Engineer: What surface does this minibinder cover on its target, an S24 family peptidase from Deinococcus?
The target sequence is MPIPLGFRRHGMFVVQADGDSMTLPDGSGITHGSLVLVHGRDVLTERGHCYAFRLDDGTLVLKRLNLYQGRPALHSDNPAYGPLLLDAGIRNLGRVYAYNVAGRGWVSSGYRGL
The starting binder is QIVFEIDDDGNFFIPYESSEKFYEFIIKQLREAAEFFKREGNYRISEILLRALREVEEERRRRQ

Analyst: It covers a largely hydrophobic patch of strands and the neighbouring loops. The binder's first strand pairs with the target's backbone at Met12, Val14 and Gln16, while its two helices lie over target residues including Met12, Leu35, Leu37, Tyr97 and Trp106. All structures and binding effects here are computed, with no experimental test behind them.

Engineer: What does mutating the binder's glutamate 55 to asparagine do?

Analyst: Predicted affinity rises sharply, and this variant becomes the running best. The position is in the second helix, and neither side chain keeps a contact with the target, so the interface does not explain the gain.

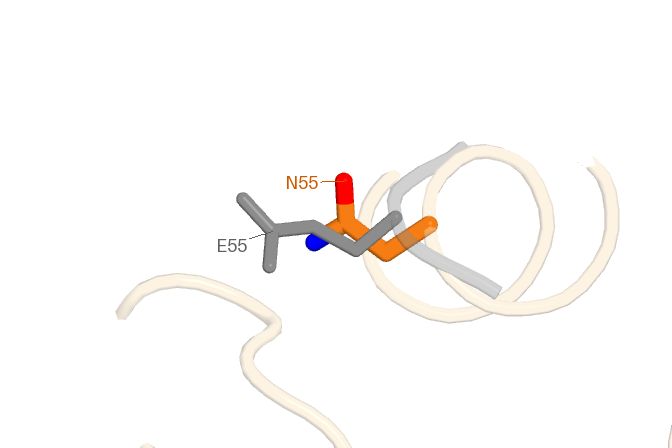
Glutamate 55 to asparagine, with the old side chain gray and the new one orange; target residues, blue in close-ups, are too distant to appear here. Only one of the repeated predictions is pictured each time, with dashes for its possible hydrogen bonds; the text follows the consensus of the predictions, so the two can differ.

Engineer: And glutamate 5 to glutamine with isoleucine 6 to glutamine?

Analyst: Predicted affinity falls steeply, so both are dropped. In the binder's first strand, Glu5 rests against target Phe13, and Ile6 forms a backbone hydrogen bond with target Met12. The variant cannot be placed reliably on the target, leaving its contacts unknown. Losing a hydrophobic, strand-favoring isoleucine may unsettle the pairing, but the lost charge could matter too.

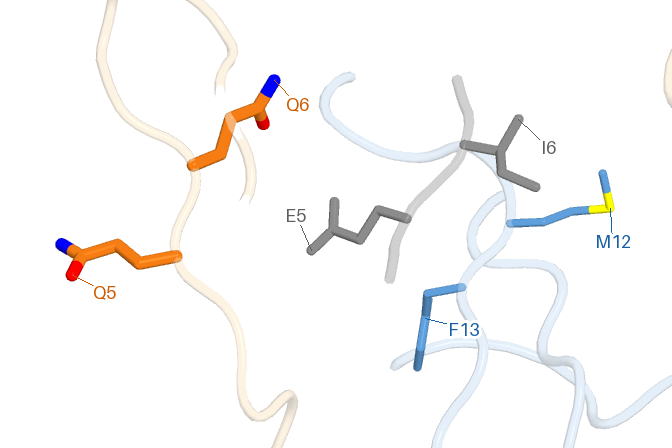
Glutamate 5 to glutamine and isoleucine 6 to glutamine, overlaid on the earlier design's pose beside target Met12 and Phe13.

Engineer: How about glutamine 29 to glutamate and alanine 33 to leucine, in the first helix?

Analyst: The pair raises predicted affinity and is carried forward. Like the glutamine, Glu29 lies against target Leu35 and hydrogen bonds to Asn100 and Trp106. Leu33 keeps alanine's contact with target Trp106 and also reaches Leu37. Filling that hydrophobic space plausibly helps, though the two mutations are not separated here. Meanwhile, binder Ile45 loses touch with target His39, and binder Ile48 with target Met12.

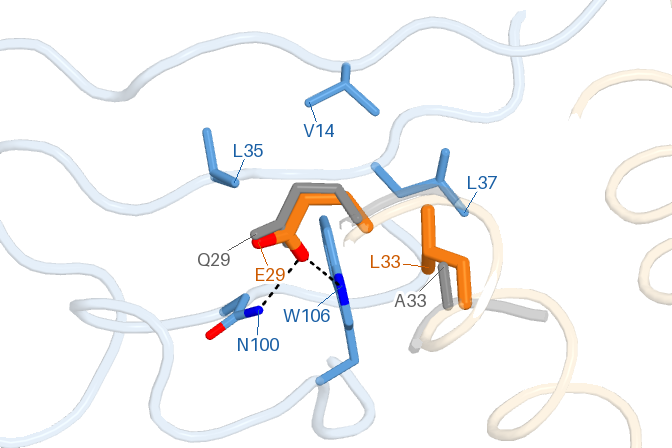
Glutamine 29 to glutamate and alanine 33 to leucine, with target Leu35, Leu37, Asn100 and Trp106.

Engineer: What comes of phenylalanine 13 to glutamine, in the second strand?

Analyst: Predicted affinity falls, and the phenylalanine stays. Neither residue holds a steady target contact in this comparison, and binder Ile48 even regains target Met12, so the contacts leave the result unexplained. The ring might support the binder's own fold.

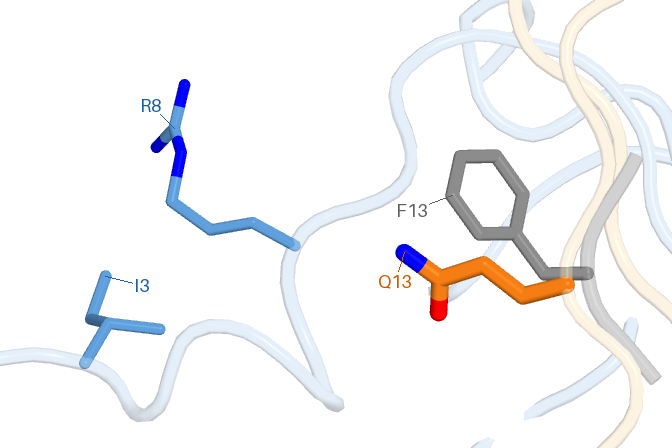
Phenylalanine 13 to glutamine, near target Ile3 and Arg8.

Engineer: What about aspartate 8 to proline?

Analyst: There is a large fall in predicted affinity, so it is discarded. Asp8, in the loop after the first strand, forms a salt bridge with target Arg41. Proline sits against target His10 and Gly11 instead. It probably suffers from losing the charge pair, and its rigid ring may also reshape the loop.

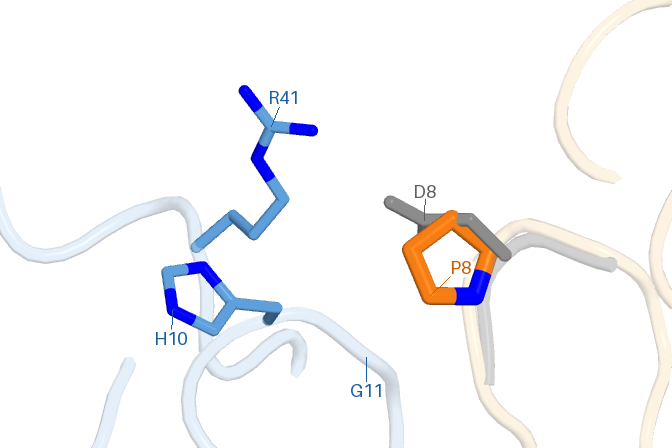
Aspartate 8 to proline, with target His10, Gly11 and Arg41.

Engineer: How does glutamate 40 to histidine fare?

Analyst: Predicted affinity is about level, and the running best stands. Glu40, in the first helix, hydrogen bonds to target Ser108, which histidine only grazes. That bond therefore seems to contribute little.

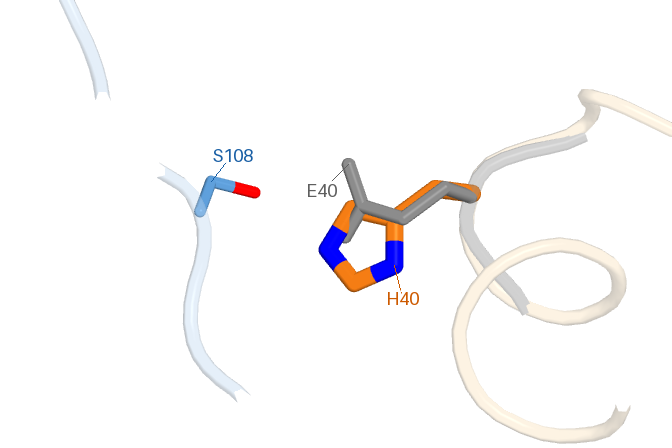
Glutamate 40 to histidine, beside target Ser108.

Engineer: And glutamate 5 to aspartate together with glutamate 32 to tyrosine?

Analyst: Predicted affinity falls, and neither is kept. Asp5 still meets target Phe13 and adds Arg8. In the first helix, Glu32 brushes target Asn100 and Trp106, whereas Tyr32 brushes only Trp106. These contacts offer no clear cause. Aspartate generally suits strands less well than glutamate, but either mutation could be responsible.

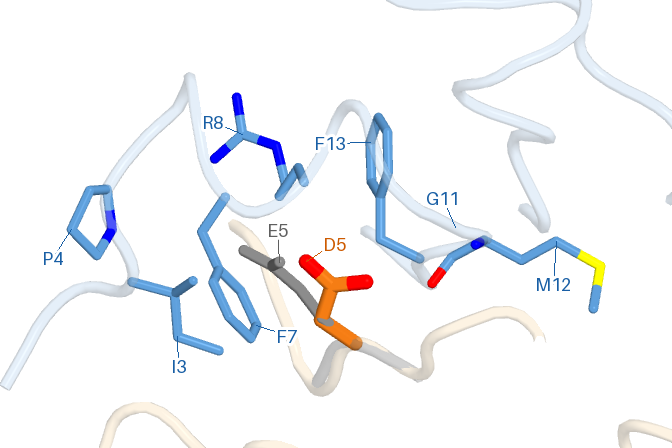
Glutamate 5 to aspartate, among target residues including Arg8, Met12 and Phe13.

Engineer: What happens with phenylalanine 25 to leucine and glutamate 29 to phenylalanine?

Analyst: Predicted affinity falls a long way, so the first helix stays as it is. Phe25 leans on target Leu35, a contact the smaller leucine does not hold. Phe29 touches target Leu35 and Trp106 but cannot make glutamate's hydrogen bonds to Asn100 and Trp106. Binder Glu32 picks up a bond to Trp106, apparently too little to offset the lost packing and polar pairing.

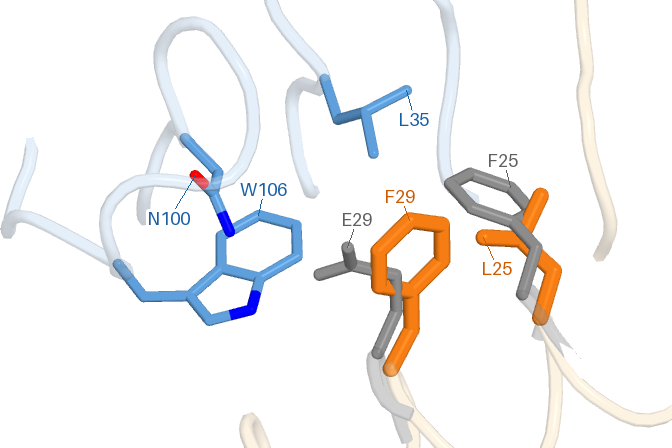
Glutamate 29 to phenylalanine and phenylalanine 25 to leucine, with target Leu35, Asn100 and Trp106.

Engineer: What about valine 3 to alanine plus tyrosine 16 to arginine?

Analyst: Predicted affinity hardly moves, and the pair is not adopted. In the first strand, Ala3 gives up valine's contacts with target Val15 and Gln16 but retains both the packing and the backbone hydrogen bond with Val14, which may be enough. The loop residue Tyr16 only skims target Met1, so little seems lost when arginine makes no lasting contact.

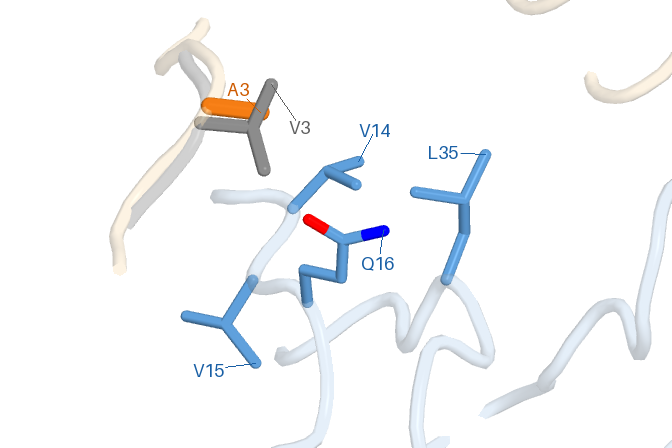
Valine 3 to alanine, with target Val14, Val15, Gln16 and Leu35.

Engineer: And phenylalanine 36 to glutamine with isoleucine 48 to leucine?

Analyst: A steep fall in predicted affinity rules this variant out. From the first helix, Phe36 nestles against target Ala98, Trp106, Val107 and Ser108, while glutamine makes only glancing contact with Trp106 and Ser108. In the second helix, position 48 loses its faint touch on target Met12, and binder Leu49 loses Met12 too. The missing ring is the likelier cause, though it is not isolated.

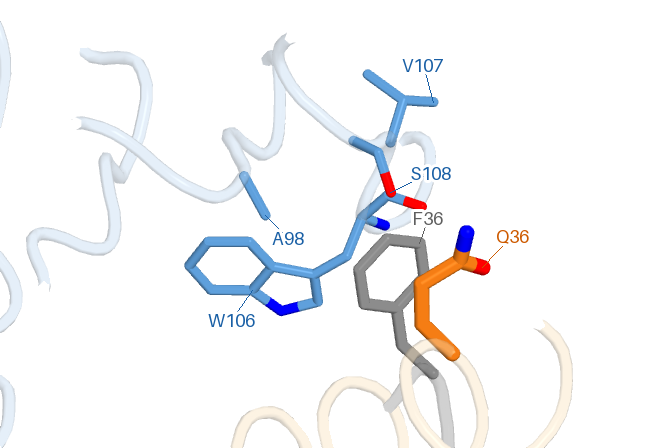
Phenylalanine 36 to glutamine, with target Ala98, Trp106, Val107 and Ser108.

Engineer: How does the variant with leucine 33 to alanine and glutamate 40 to isoleucine compare?

Analyst: Its predicted affinity falls, leaving the running best in place. Ala33 touches target Trp106 but no longer reaches Leu37, and Ile40 cannot hydrogen bond to target Ser108. Since histidine loses that same bond without a clear cost, the shortened side chain at 33 is the stronger suspect.

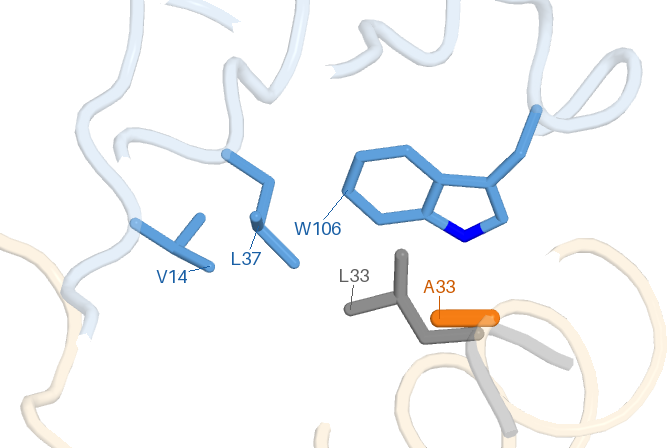
Leucine 33 to alanine, with target Val14, Leu37 and Trp106.

Engineer: What about valine 3 to phenylalanine plus tyrosine 16 to leucine?

Analyst: Predicted affinity rises, making this the running best. Phe3 preserves the backbone bond to target Val14 and the contact with Gln16, trading packing on Val14 and Val15 for Leu35. Leu16 settles against target Pro4. Both add hydrophobic contact, so either could account for the gain. Elsewhere, binder Glu5 gains a salt bridge with target Arg9, and binder Ile6 and Phe12 pack against target Met12 and Pro2 respectively, although binder Glu29 loses its bond to target Asn100.

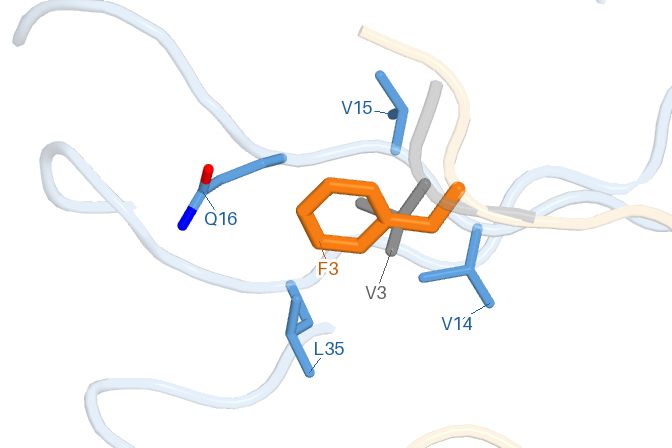
Valine 3 to phenylalanine, with target Val14, Val15, Gln16 and Leu35.

Engineer: What follows from phenylalanine 13 to isoleucine and leucine 49 to tryptophan?

Analyst: Predicted affinity stays much the same, so neither is carried forward. In the running best, Phe13 now lies against target Ile3, Leu5 and His10, whereas isoleucine merely brushes Arg8. Trp49, in the second helix, keeps leucine's contact with target Met12 and extends to Leu37. Packing gained at one site may balance packing lost at the other.

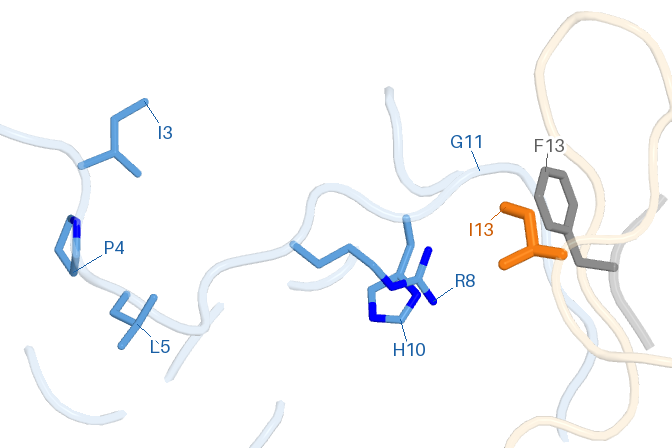
Phenylalanine 13 to isoleucine, with target Ile3, Leu5, Arg8 and His10.

Engineer: And glutamate 32 to arginine with leucine 33 to isoleucine?

Analyst: Here predicted affinity falls, and both are set aside. Arg32 replaces light contacts with target Asn100 and Trp106 by a hydrogen bond to the backbone of target Gly103. Ile33 keeps target Trp106 but misses Leu37, just as alanine does. This suggests that leucine's shape matters, since isoleucine is the same size but branches nearer the backbone. The arginine may also contribute.

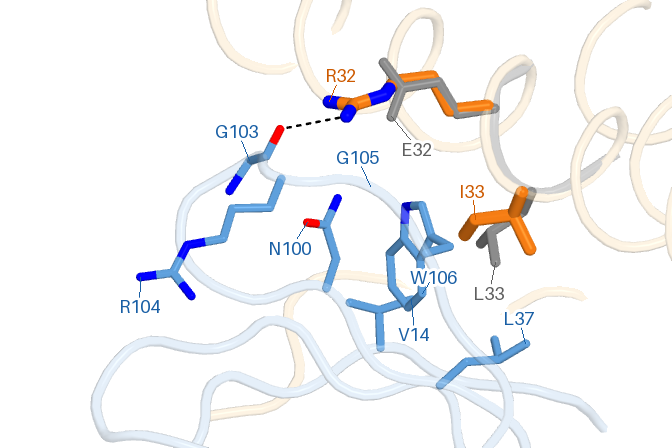
Leucine 33 to isoleucine and glutamate 32 to arginine, with target Leu37, Asn100, Gly103 and Trp106.

Engineer: What does phenylalanine 12 to tyrosine do?

Analyst: It leaves predicted affinity essentially unchanged, and Phe12 remains. Either residue, in the second strand, rests on target Pro2 and shares a backbone hydrogen bond with Ile3. Tyrosine also reaches target Met1, but the added hydroxyl appears to bring no real benefit.

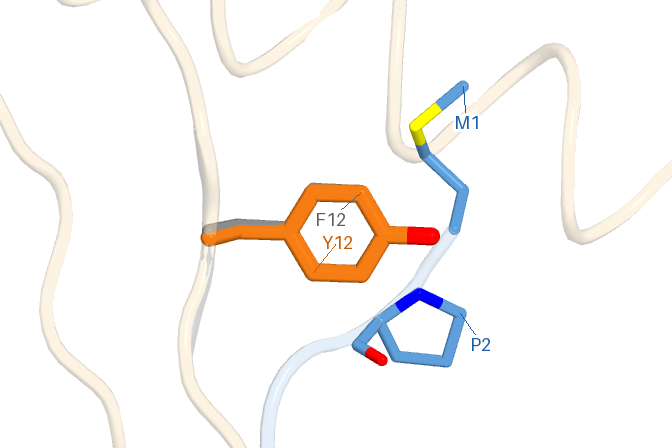
Phenylalanine 12 to tyrosine, beside target Met1 and Pro2.

Engineer: How about phenylalanine 36 to aspartate with glutamate 40 to lysine?

Analyst: Predicted affinity falls sharply, and the variant is dropped. Asp36 retains target Trp106 but loses Ala98, Val107 and Ser108. Lys40 still hydrogen bonds to Ser108, despite the reversed charge. Alongside the glutamine variant, this points to a need for a large nonpolar group at 36, although each carries a second mutation.

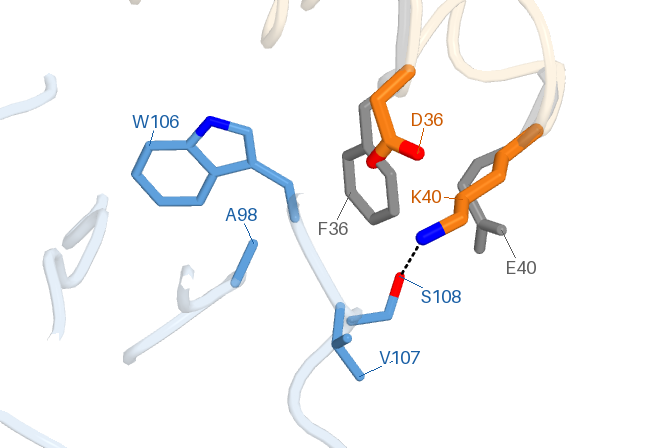
Phenylalanine 36 to aspartate and glutamate 40 to lysine, with target Ala98, Trp106, Val107 and Ser108.

Engineer: Which design comes out best overall?

Analyst: The one combining glutamate 55 to asparagine, glutamine 29 to glutamate, alanine 33 to leucine, valine 3 to phenylalanine and tyrosine 16 to leucine. Its predicted affinity is far above that of the start, and its interface is modelled with confidence.
Its sequence is QIFFEIDDDGNFFIPLESSEKFYEFIIKELRELAEFFKREGNYRISEILLRALRNVEEERRRRQ

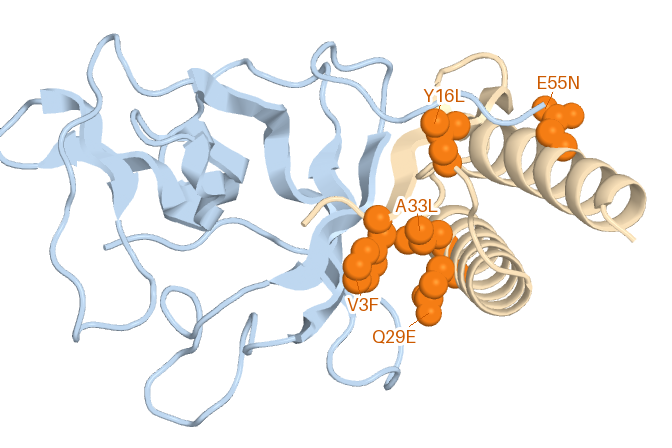
The whole final complex, with the target pale blue, the binder pale orange and the side chains that differ from the start as orange spheres.

Engineer: So what does this target want from a binder?

Analyst: The predictions favor a strand paired with the target's backbone from Met12 to Gln16, backed by hydrophobic helix side chains. On the binder, that means Phe36 against the target's Ala98 and Trp106 patch, Leu33 reaching target Leu37, and Phe25 on target Leu35. Binder Phe3 and Leu16 are favored as a pair, extending the coverage at target Leu35 and Pro4.

Among polar positions, they favor binder Asp8 opposite target Arg41 and a hydrogen bonding partner for target Trp106 at binder position 29. Binder Asn55 is also strongly preferred, for reasons the contacts do not show, while positions 12 and 40 tolerate some change.

They argue against proline at binder position 8, glutamine at 13, smaller polar residues at 36, alanine or isoleucine at 33, and replacing Glu5 and Ile6 together. Apart from positions 8 and 13, those warnings rest on paired mutations, so the role of each single residue is an inference.